# An antibody Fv against a bacterial repeat domain-containing protein

The site on this bacterial repeat domain-containing protein posed a problem of mixed chemistry. Its strands offered small nonpolar patches of valine, proline and methionine, bordered by arginines and acidic residues. An antibody had to cover those patches while accommodating charges of both signs.

Target sequence: MVLAALLVIVASAACDNGPMEAGERGHDESGEESNASLTKTDVFDQTRGGARLILRWNETEQAFVGTAENVTSGVIRRVRVEVHLSNGTELGPTTPTDLASGESMPVRLDARGQVFDRWSAHAEVG

Starting design: VH: EVQLVESGGGLVQPGGSLRLSCAASGFTFDNIRISWVRQAPGKGLEWVASINPVKGFTDYADSVKGRFTISADTSKNTAYLQMNSLRAEDTAVYYCARSHVNNLFLDLWGQGTLVTVSS VL: DIQMTQSPSSLSASVGDRVTITCRASQDILLFLAWYQQKPGKAPKLLIYSASRLQSGVPSRFSGSGSGTDFTLTISSLQPEDFATYYCQQADSVPFTFGQGTKVEIK

Structure prediction before any mutation:
């Protein structure tokens, strides 16, 4: 389970599938990376490598907008975010950024001009 | 060195036109936006327009829509602001500034060029 | 449009003083906030981006905090070169609005 979810999928998990390293989201049965399974009204909220990414679609700005937070007690190096659209386009990565413990950064990925109905995201570290 | 240099300011009558240039050196227009920000004498900062030079997307303040056009020529590393139908309230120092494509944190500014619109 | 309201509009202070300037956004802008310093006759200079991150080359006496709608710029020990006007700016959505500015003057 897998998700993406945020991926709601959550998946779970965990079960299938937490975020992380051994699979995910069921219902969406794959290895690690969710395929574009979120709708434009869903919220992505997952932690990967200690970075919690919360991301959602902003219709007015035509962009994905949110925050990434270091939820660990140490520094996370080179946090960066990518979004995969159902039309096959990949947005990002954002500029790699180090996060001190408890620190957050804003995330924005412009999708102006893209036609899609589903999406997925993930944070990379290191 | 990394810099932006504006040119093209001057004195113009109401209803007139000017074209401002913003020449960049020390970086290319990949993954950036160029913005124009103006400041009327003794007043604060007002965002005017932004362009993503590679993708061509533009945004304008309501006060200039239909009168001003922002453009860029990536081969010349230069952005432009064509200002038509100028009004007295357009009198200001015009700065060009750079940010990343994904947000408007203006990390590099030119020194500004003065535009005076007066009868 | 997102309105950015700074407080105070001006202040007088002495070298060594701790100075705080606040900025309020009319709606949630997450962490999409920048602070700029401008000296008379000069272009603005970026001090703080992403609400709290110090721009390269800016002295560590400058700090930023806040998220959502309420933000603060702090100068921990005012220096002679810090007498200037300070602007906040939201980078969340078009139009990218600035606060009206806060002038910091010598007492």
């Amino acid at each position: 389970m897998v998700l993406a979810a945020l991926l709601v999928i959550v998946a779970s998990a965990a079960c299938d599938n937490g975020p992380m390293e051994a699979g995910e989201r069921g219902h969406d049965e794959s290895g690690e990376e969710s395929n574009a399974s979120l709708t434009k009204t869903d919220v992505f909220d997952q932690t990967r490598g200690g970075a919690r990414l919360i991301l959602r679609w902003n219709e007015t700005e035509q962009a994905f907008v949110g925050t990434a937070e270091n939820v660990t007690s140490g520094v996370i190096r080179r946090v960066r975010v990518e979004v995969h659209l159902s039309n096959g386009t990949e947005l990002g990565p954002t500029t790699p950024t180090d996060l001190a413990s408890g620190e957050s950064m804003p995330v924005r990925l412009d999708a102006r001009g893209q036609v899609f109905d589903r999406w997925s995201a993930h944070a990379e570290v290191g | 060195e990394v810099q932006l240099v504006e040119s093209g300011g001057g004195l113009v009558q109401p209803g007139g036109s000017l074209r401002l240039s913003c020449a960049a050196s020390g970086f290319t227009f990949d993954n950036i936006r160029i913005s124009w920000v103006r400041q009327a004498p003794g007043k604060g900062l007002e965002w005017v327009a932004s362009i993503n030079p590679v993708k061509g997307f533009t945004d304008y303040a309501d006060s200039v829509k239909g009168r001003f056009t922002i453009s860029a020529d990536t081969s010349k590393n230069t952005a432009y602001l064509q200002m038509n139908s100028l009004r007295a309230e357009d009198t200001a120092v015009y700065y060009c500034a750079r940010s990343h494509v994904n947000n408007l944190f203006l990390d590099l500014w030119g020194q500004g060029t003065l535009v005076t619109v007066s009868s | 449009d997102i309105q950015m309201t700074q407080s105070p509009s001006s202040l007088s202070a002495s070298v060594g003083d701790r100075v705080t300037i606040t900025c309020r956004a009319s709606q949630d802008i997450l962490l999409f906030l920048a602070w700029y310093q401008q000296k008379p006759g000069k272009a603005p200079k970026l001090l703080i981006y992403s609400a709290s991150r110090l721009q390269s080359g800016v002295p560590s006496r400058f700090s930023g905090s806040g998220s959502g709608t309420d933000f603060t710029l702090t100068i921990s020990s005012l220096q002679p070169e810090d007498f200037a006007t300070y602007y906040c700016q939201q980078a969340d959505s078009v139009p990218f609005t600035f606060g009206q500015g806060t002038k910091v003057e010598i007492k």

Residues are numbered sequentially along each chain, without an antibody numbering scheme. Antibody residues carry the label VH or VL, and all others belong to the target. Every structure and every binding outcome here came from computation, and none was measured.

## The VL contacts and the edge of VH

Methionine in place of VL Leu31 was worth a look, because it was predicted to impair binding. The leucine, in CDR-L1, lay against Ser104, Met105 and Pro106, and methionine reached the same residues, so the contacts did not explain the loss. A branched, less flexible side chain may have fitted this strand better. The starting design remained the running best.

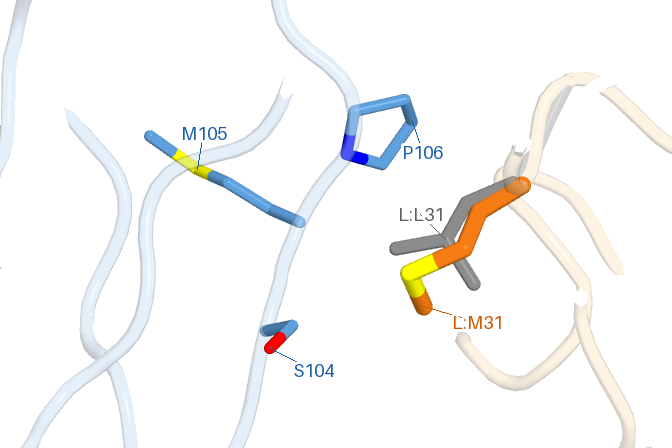
Methionine in place of VL Leu31 near Ser104, Met105 and Pro106, with the old binder overlaid on the new pose (old side chain gray, new one orange, target residues blue). The close-ups each come from a single predicted structure, whose polar contacts are dashed; the description keeps to bonds found in a majority of the models.

A quick pass on phenylalanine in place of VL Leu30 and leucine in place of VL Arg53 suggested much weaker predicted binding. VL Leu30 had rested on Gly66 and Thr67. VL Arg53, in CDR-L2, had formed a salt bridge with Glu103 and a hydrogen bond to the Asp98 backbone, neither of which a leucine side chain can make. The variant could not be placed reliably, and either mutation could have been responsible. Both were dropped.

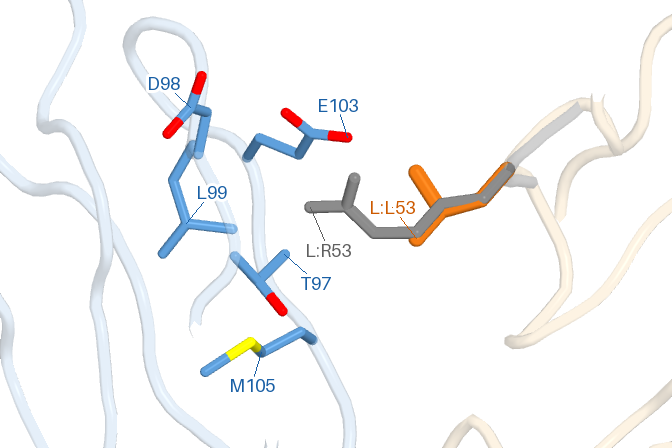
Leucine in place of VL Arg53, overlaid on the earlier pose near Asp98, Leu99 and Glu103.

The next design had threonine in place of VH Asp59 and phenylalanine in place of VL Leu31. The predicted call was sharply reduced binding, and the pair was discarded. Threonine lacked the charge for the salt bridge that VH Asp59, in CDR-H2, had made with Arg112, while the aromatic ring may have crowded the strand around Pro106. With no dependable pose, both explanations remained conjecture.

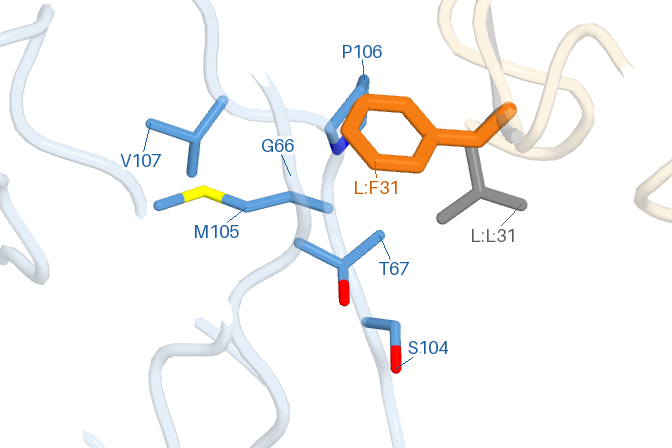
Phenylalanine in place of VL Leu31, overlaid on the earlier pose near Thr67, Ser104, Met105 and Pro106.

Tryptophan in place of VH Phe57 with glutamate in place of VH Thr58 left the modelled stability of the complex about unchanged. The larger ring extended the packing from Arg112 to Asp110, while VH position 58 still only grazed Arg112. VH Arg33 gained a salt bridge with Asp110, and VH Asn102 lost its packing on Arg108. These shifts brought no net benefit, and the running best stood.

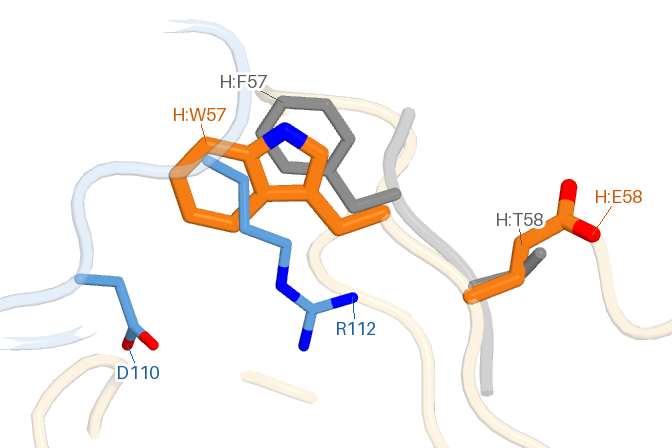
Tryptophan in place of VH Phe57 and glutamate in place of VH Thr58, with Asp110 and Arg112.

Alanine in place of VL Leu31 merited a look, because it was predicted to impair binding severely. No trustworthy pose emerged. A methyl group presumably could not cover the stretch from Ser104 to Pro106 as leucine had. Taken with the methionine result, this suggested that both size and shape mattered, and leucine stayed.

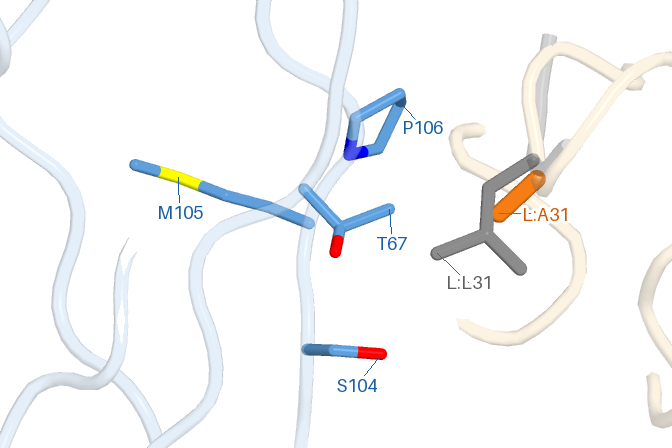
Alanine in place of VL Leu31, with Thr67, Ser104, Met105 and Pro106.

## The CDR3 loops and their surroundings

On a quick pass, asparagine in place of VH His100 with serine in place of VL Ala91 seemed to help predicted binding. The amide kept histidine's hydrogen bond to Thr95, and serine, like alanine, hardly reached Arg108. The differences lay elsewhere: VH Phe57 now packed on Asp110 and VH Phe105 on Pro106, while VH Arg33 and VH Asn102 lost their close approaches to Arg108. Better seating with less repulsion between arginines was a plausible reason, though neither mutation could be credited alone. This design became the running best.

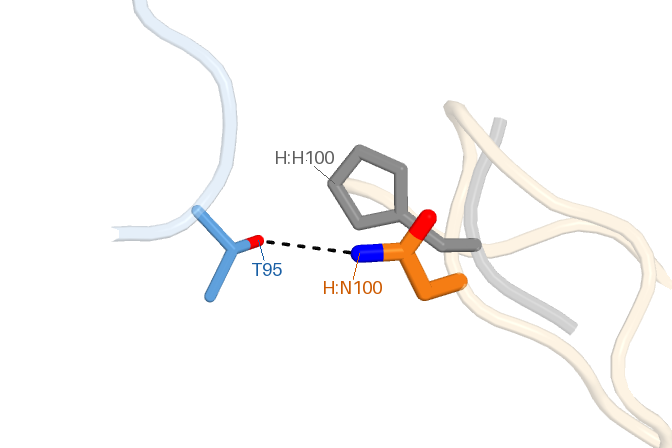
Asparagine in place of VH His100, with Thr95.

For proline in place of VH Phe57 and glutamate in place of VL Asp92, the predicted call was little effect on binding. Proline kept the contact with Arg112 but lost Asp110, and VH Arg33 again approached Arg108. The hydrogen bond from VL position 92 to Arg108 survived, as it used the antibody's backbone. An aromatic ring thus appeared dispensable at VH position 57, at least in this pairing. Neither mutation was kept.

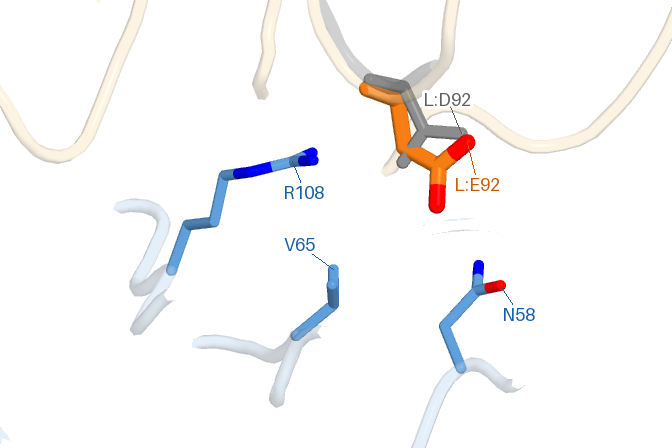
Glutamate in place of VL Asp92, with Asn58, Val65 and Arg108.

The outcome of tyrosine in place of VH Phe57 with isoleucine in place of VL Arg53 was a greatly destabilized complex in the prediction. Tyrosine kept the packing and added a hydrogen bond to the Arg112 backbone. Isoleucine touched Glu103 but gave up both the salt bridge and the bond to Asp98. Elsewhere, VH Asn102 took over hydrogen bonding to Thr95 from VH Asn100, and VH Arg33 neared Arg108. Losing VL Arg53 was the likelier cause, although it was not isolated, and the running best was retained.

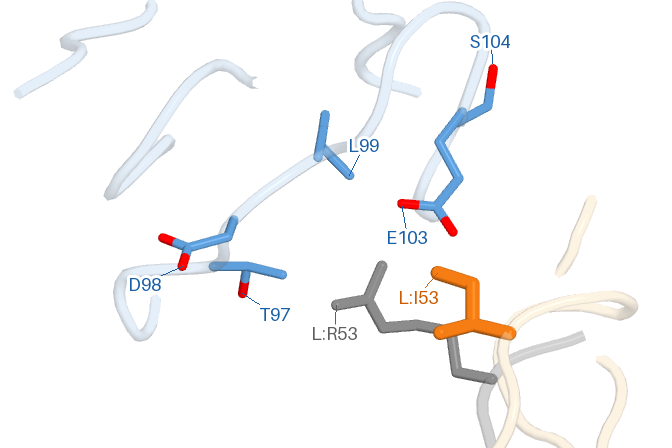
Isoleucine in place of VL Arg53, with Asp98, Leu99 and Glu103.

## CDR-L1 and the neighboring loops

Proline in place of VL Leu31 with threonine in place of VL Ser50 was worth examining, because the pair was predicted to impair binding heavily. In the running best, the leucine spanned Thr67 and Ser104 to Pro106, and the serine also touched Pro106. Proline shortens the reach and constrains the backbone, and threonine adds a methyl group, so either might have spoiled the fit. The pose was too uncertain to tell, and both were set aside.

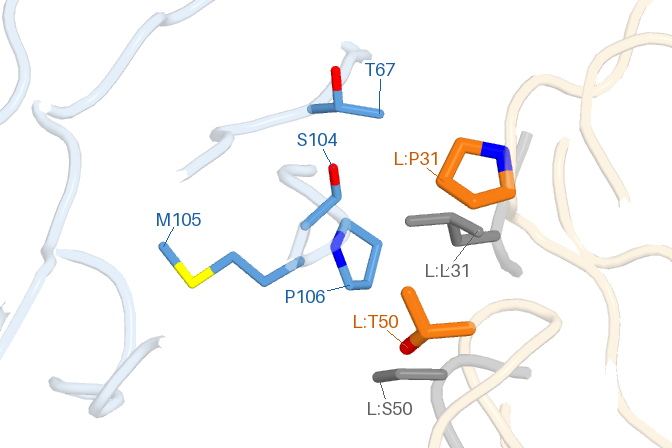
Proline in place of VL Leu31 and threonine in place of VL Ser50, with Thr67, Ser104, Met105 and Pro106.

A quick pass on aspartate in place of VH Asn31 came out roughly neutral for predicted binding. Neither residue made a lasting contact from this CDR-H1 position, so the added charge apparently had no partner. It was not carried forward.

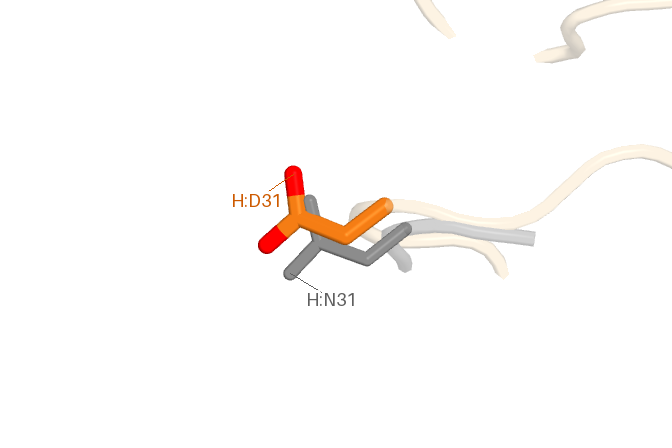
Aspartate in place of VH Asn31, with no target residue near enough to be drawn.

Next came histidine in place of VH Asn102 and arginine in place of VL Leu30. The predicted call was a steep reduction in binding. The asparagine had only brushed Thr94, Thr95, Arg108 and Leu109, and the leucine had rested on Gly66. A long, charged side chain may have suited that glycine surface poorly, or the histidine ring may have crowded CDR-H3. No convincing pose was available to decide, and the running best held.

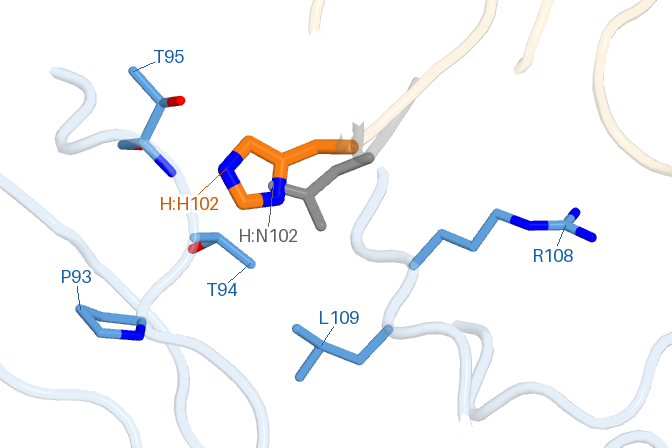
Histidine in place of VH Asn102, overlaid on the earlier pose near Thr94, Thr95, Arg108 and Leu109.

Serine in place of VH Asn103 with leucine in place of VL Phe32 strongly destabilized the modelled complex. Serine packed on Pro106, which asparagine had scarcely met. The phenylalanine had covered Pro106, Val107 and Arg108, whereas leucine kept only Pro106 and picked up Thr67. VL Leu31 also came off Ser104 and Met105, and VH Asn100 lost its bond to Thr95. The ring may have held CDR-L1 along the strand, though the serine could have contributed to the loss. Neither was adopted.

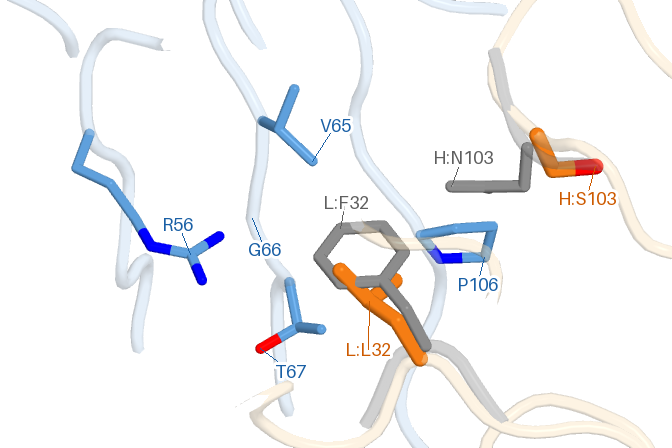
Leucine in place of VL Phe32 and serine in place of VH Asn103, with the old binder overlaid on the new pose near Val65, Thr67 and Pro106.

## The Val65 patch and the Arg108 to Arg112 stretch

Tyrosine in place of VL Asp92 deserved a look, because it was predicted to improve binding. The backbone hydrogen bond to Arg108 persisted, and the ring added packing on Val65 that neither aspartate nor glutamate had provided. As this was the only mutation, the gain belonged to it, probably through covering that nonpolar patch. The design became the running best.

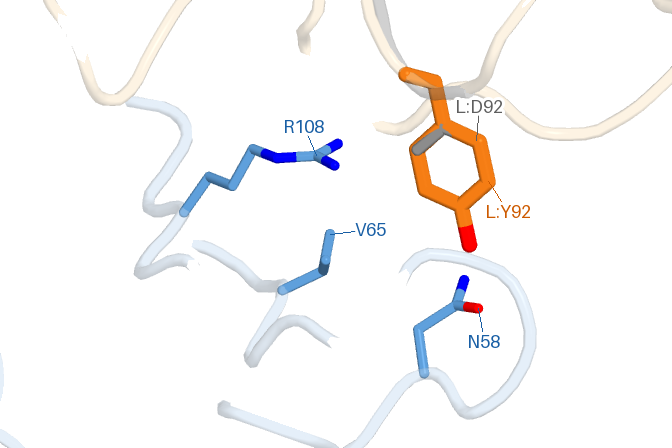
Tyrosine in place of VL Asp92, with Asn58, Val65 and Arg108.

On a quick pass, leucine in place of VH Phe57 with proline in place of VL Leu30 seemed to hurt predicted binding badly. The new VH leucine still lay against Arg112, but proline lost Gly66 and only skimmed Thr67. A new hydrogen bond from VL Tyr92 to Asn58 did not compensate. Since VH position 57 had tolerated other residues, the proline was the stronger suspect. Both mutations were dropped.

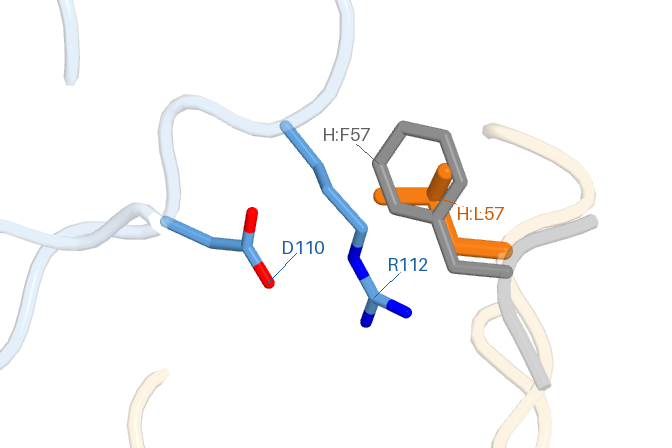
Leucine in place of VH Phe57, with Asp110 and Arg112.

With aspartate in place of VH Asn52, the predicted call was essentially no change in binding. This CDR-H2 position made no consistent target contact before or after, which probably explained the indifference. The running best kept its asparagine.

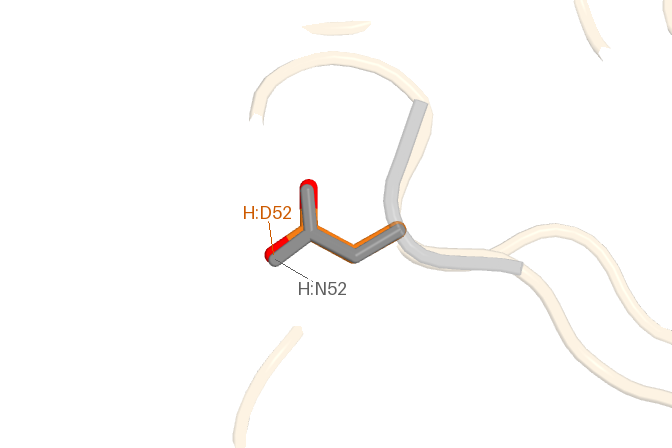
Aspartate in place of VH Asn52, with no target residue within drawing range.

The outcome of glutamate in place of VH Arg33 with leucine in place of VL Phe96 was a more stable predicted complex. The charge reversal in CDR-H1 removed a like-charge approach to Arg108 but introduced one to Asp110. VL position 96 had no regular target contact in either form. Meanwhile VH Asn102 gained packing on Thr94, a hydrogen bond to the Thr95 backbone and a backbone-to-backbone bond with Arg108. Relief of repulsion may have let CDR-H3 settle, but an indirect effect of the leucine was also possible. Both mutations were kept.

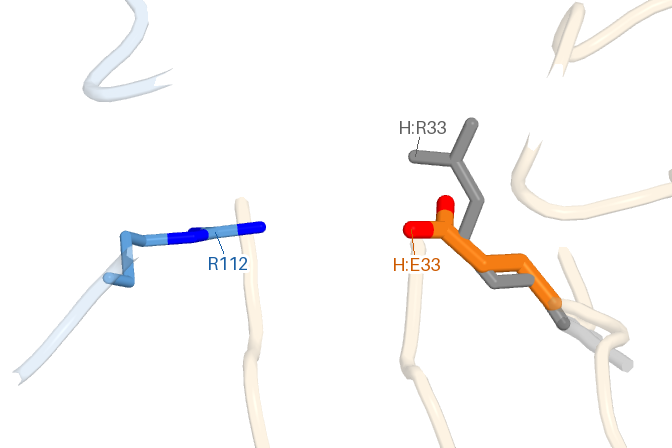
Glutamate in place of VH Arg33, with Arg112.

## The whole interface

That design was the best overall, with a confidently modelled interface and far better predicted binding than the start. It carried VH Glu33 and Asn100, together with VL Ser91, Tyr92 and Leu96.

Final design: VH: EVQLVESGGGLVQPGGSLRLSCAASGFTFDNIEISWVRQAPGKGLEWVASINPVKGFTDYADSVKGRFTISADTSKNTAYLQMNSLRAEDTAVYYCARSNVNNLFLDLWGQGTLVTVSS VL: DIQMTQSPSSLSASVGDRVTITCRASQDILLFLAWYQQKPGKAPKLLIYSASRLQSGVPSRFSGSGSGTDFTLTISSLQPEDFATYYCQQSYSVPLTFGQGTKVEIK

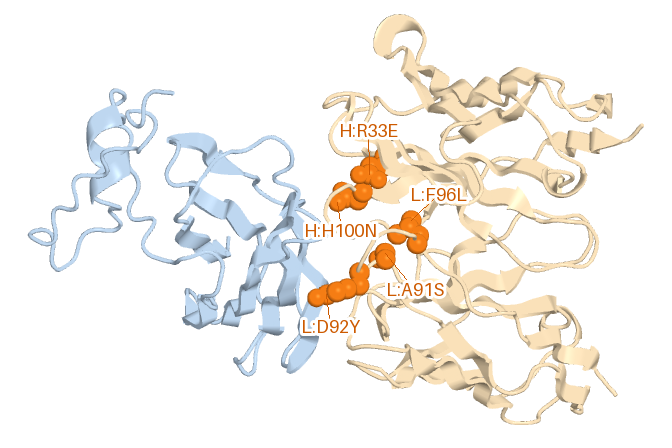
The final complex, with the target in pale blue, the binder in pale orange and the side chains that differ from the start as orange spheres.

The predictions favored nonpolar cover over Val65 to Thr67 and Ser104 to Arg108. The firmest evidence, from single mutations, supported leucine at VL position 31 and tyrosine at VL position 92. Paired mutations also argued for keeping VL Leu30 and the ring of VL Phe32.

Around that core, the predictions favored matched polar partners: VL Arg53 for Glu103 and the Asp98 backbone, VH Asp59 for Arg112, and VH Asn100 and Asn102 for Thr95. Glutamate appeared preferable to arginine at VH position 33, despite nearby Asp110. All of these preferences rested on paired mutations.

The changes to avoid, on this computed evidence, were shrinking or reshaping VL Leu31, disturbing its CDR-L1 neighbors, and making VL position 53 nonpolar. VH position 57 appeared more permissive, and adding negative charge at VH positions 31 and 52, away from the target, brought no predicted gain.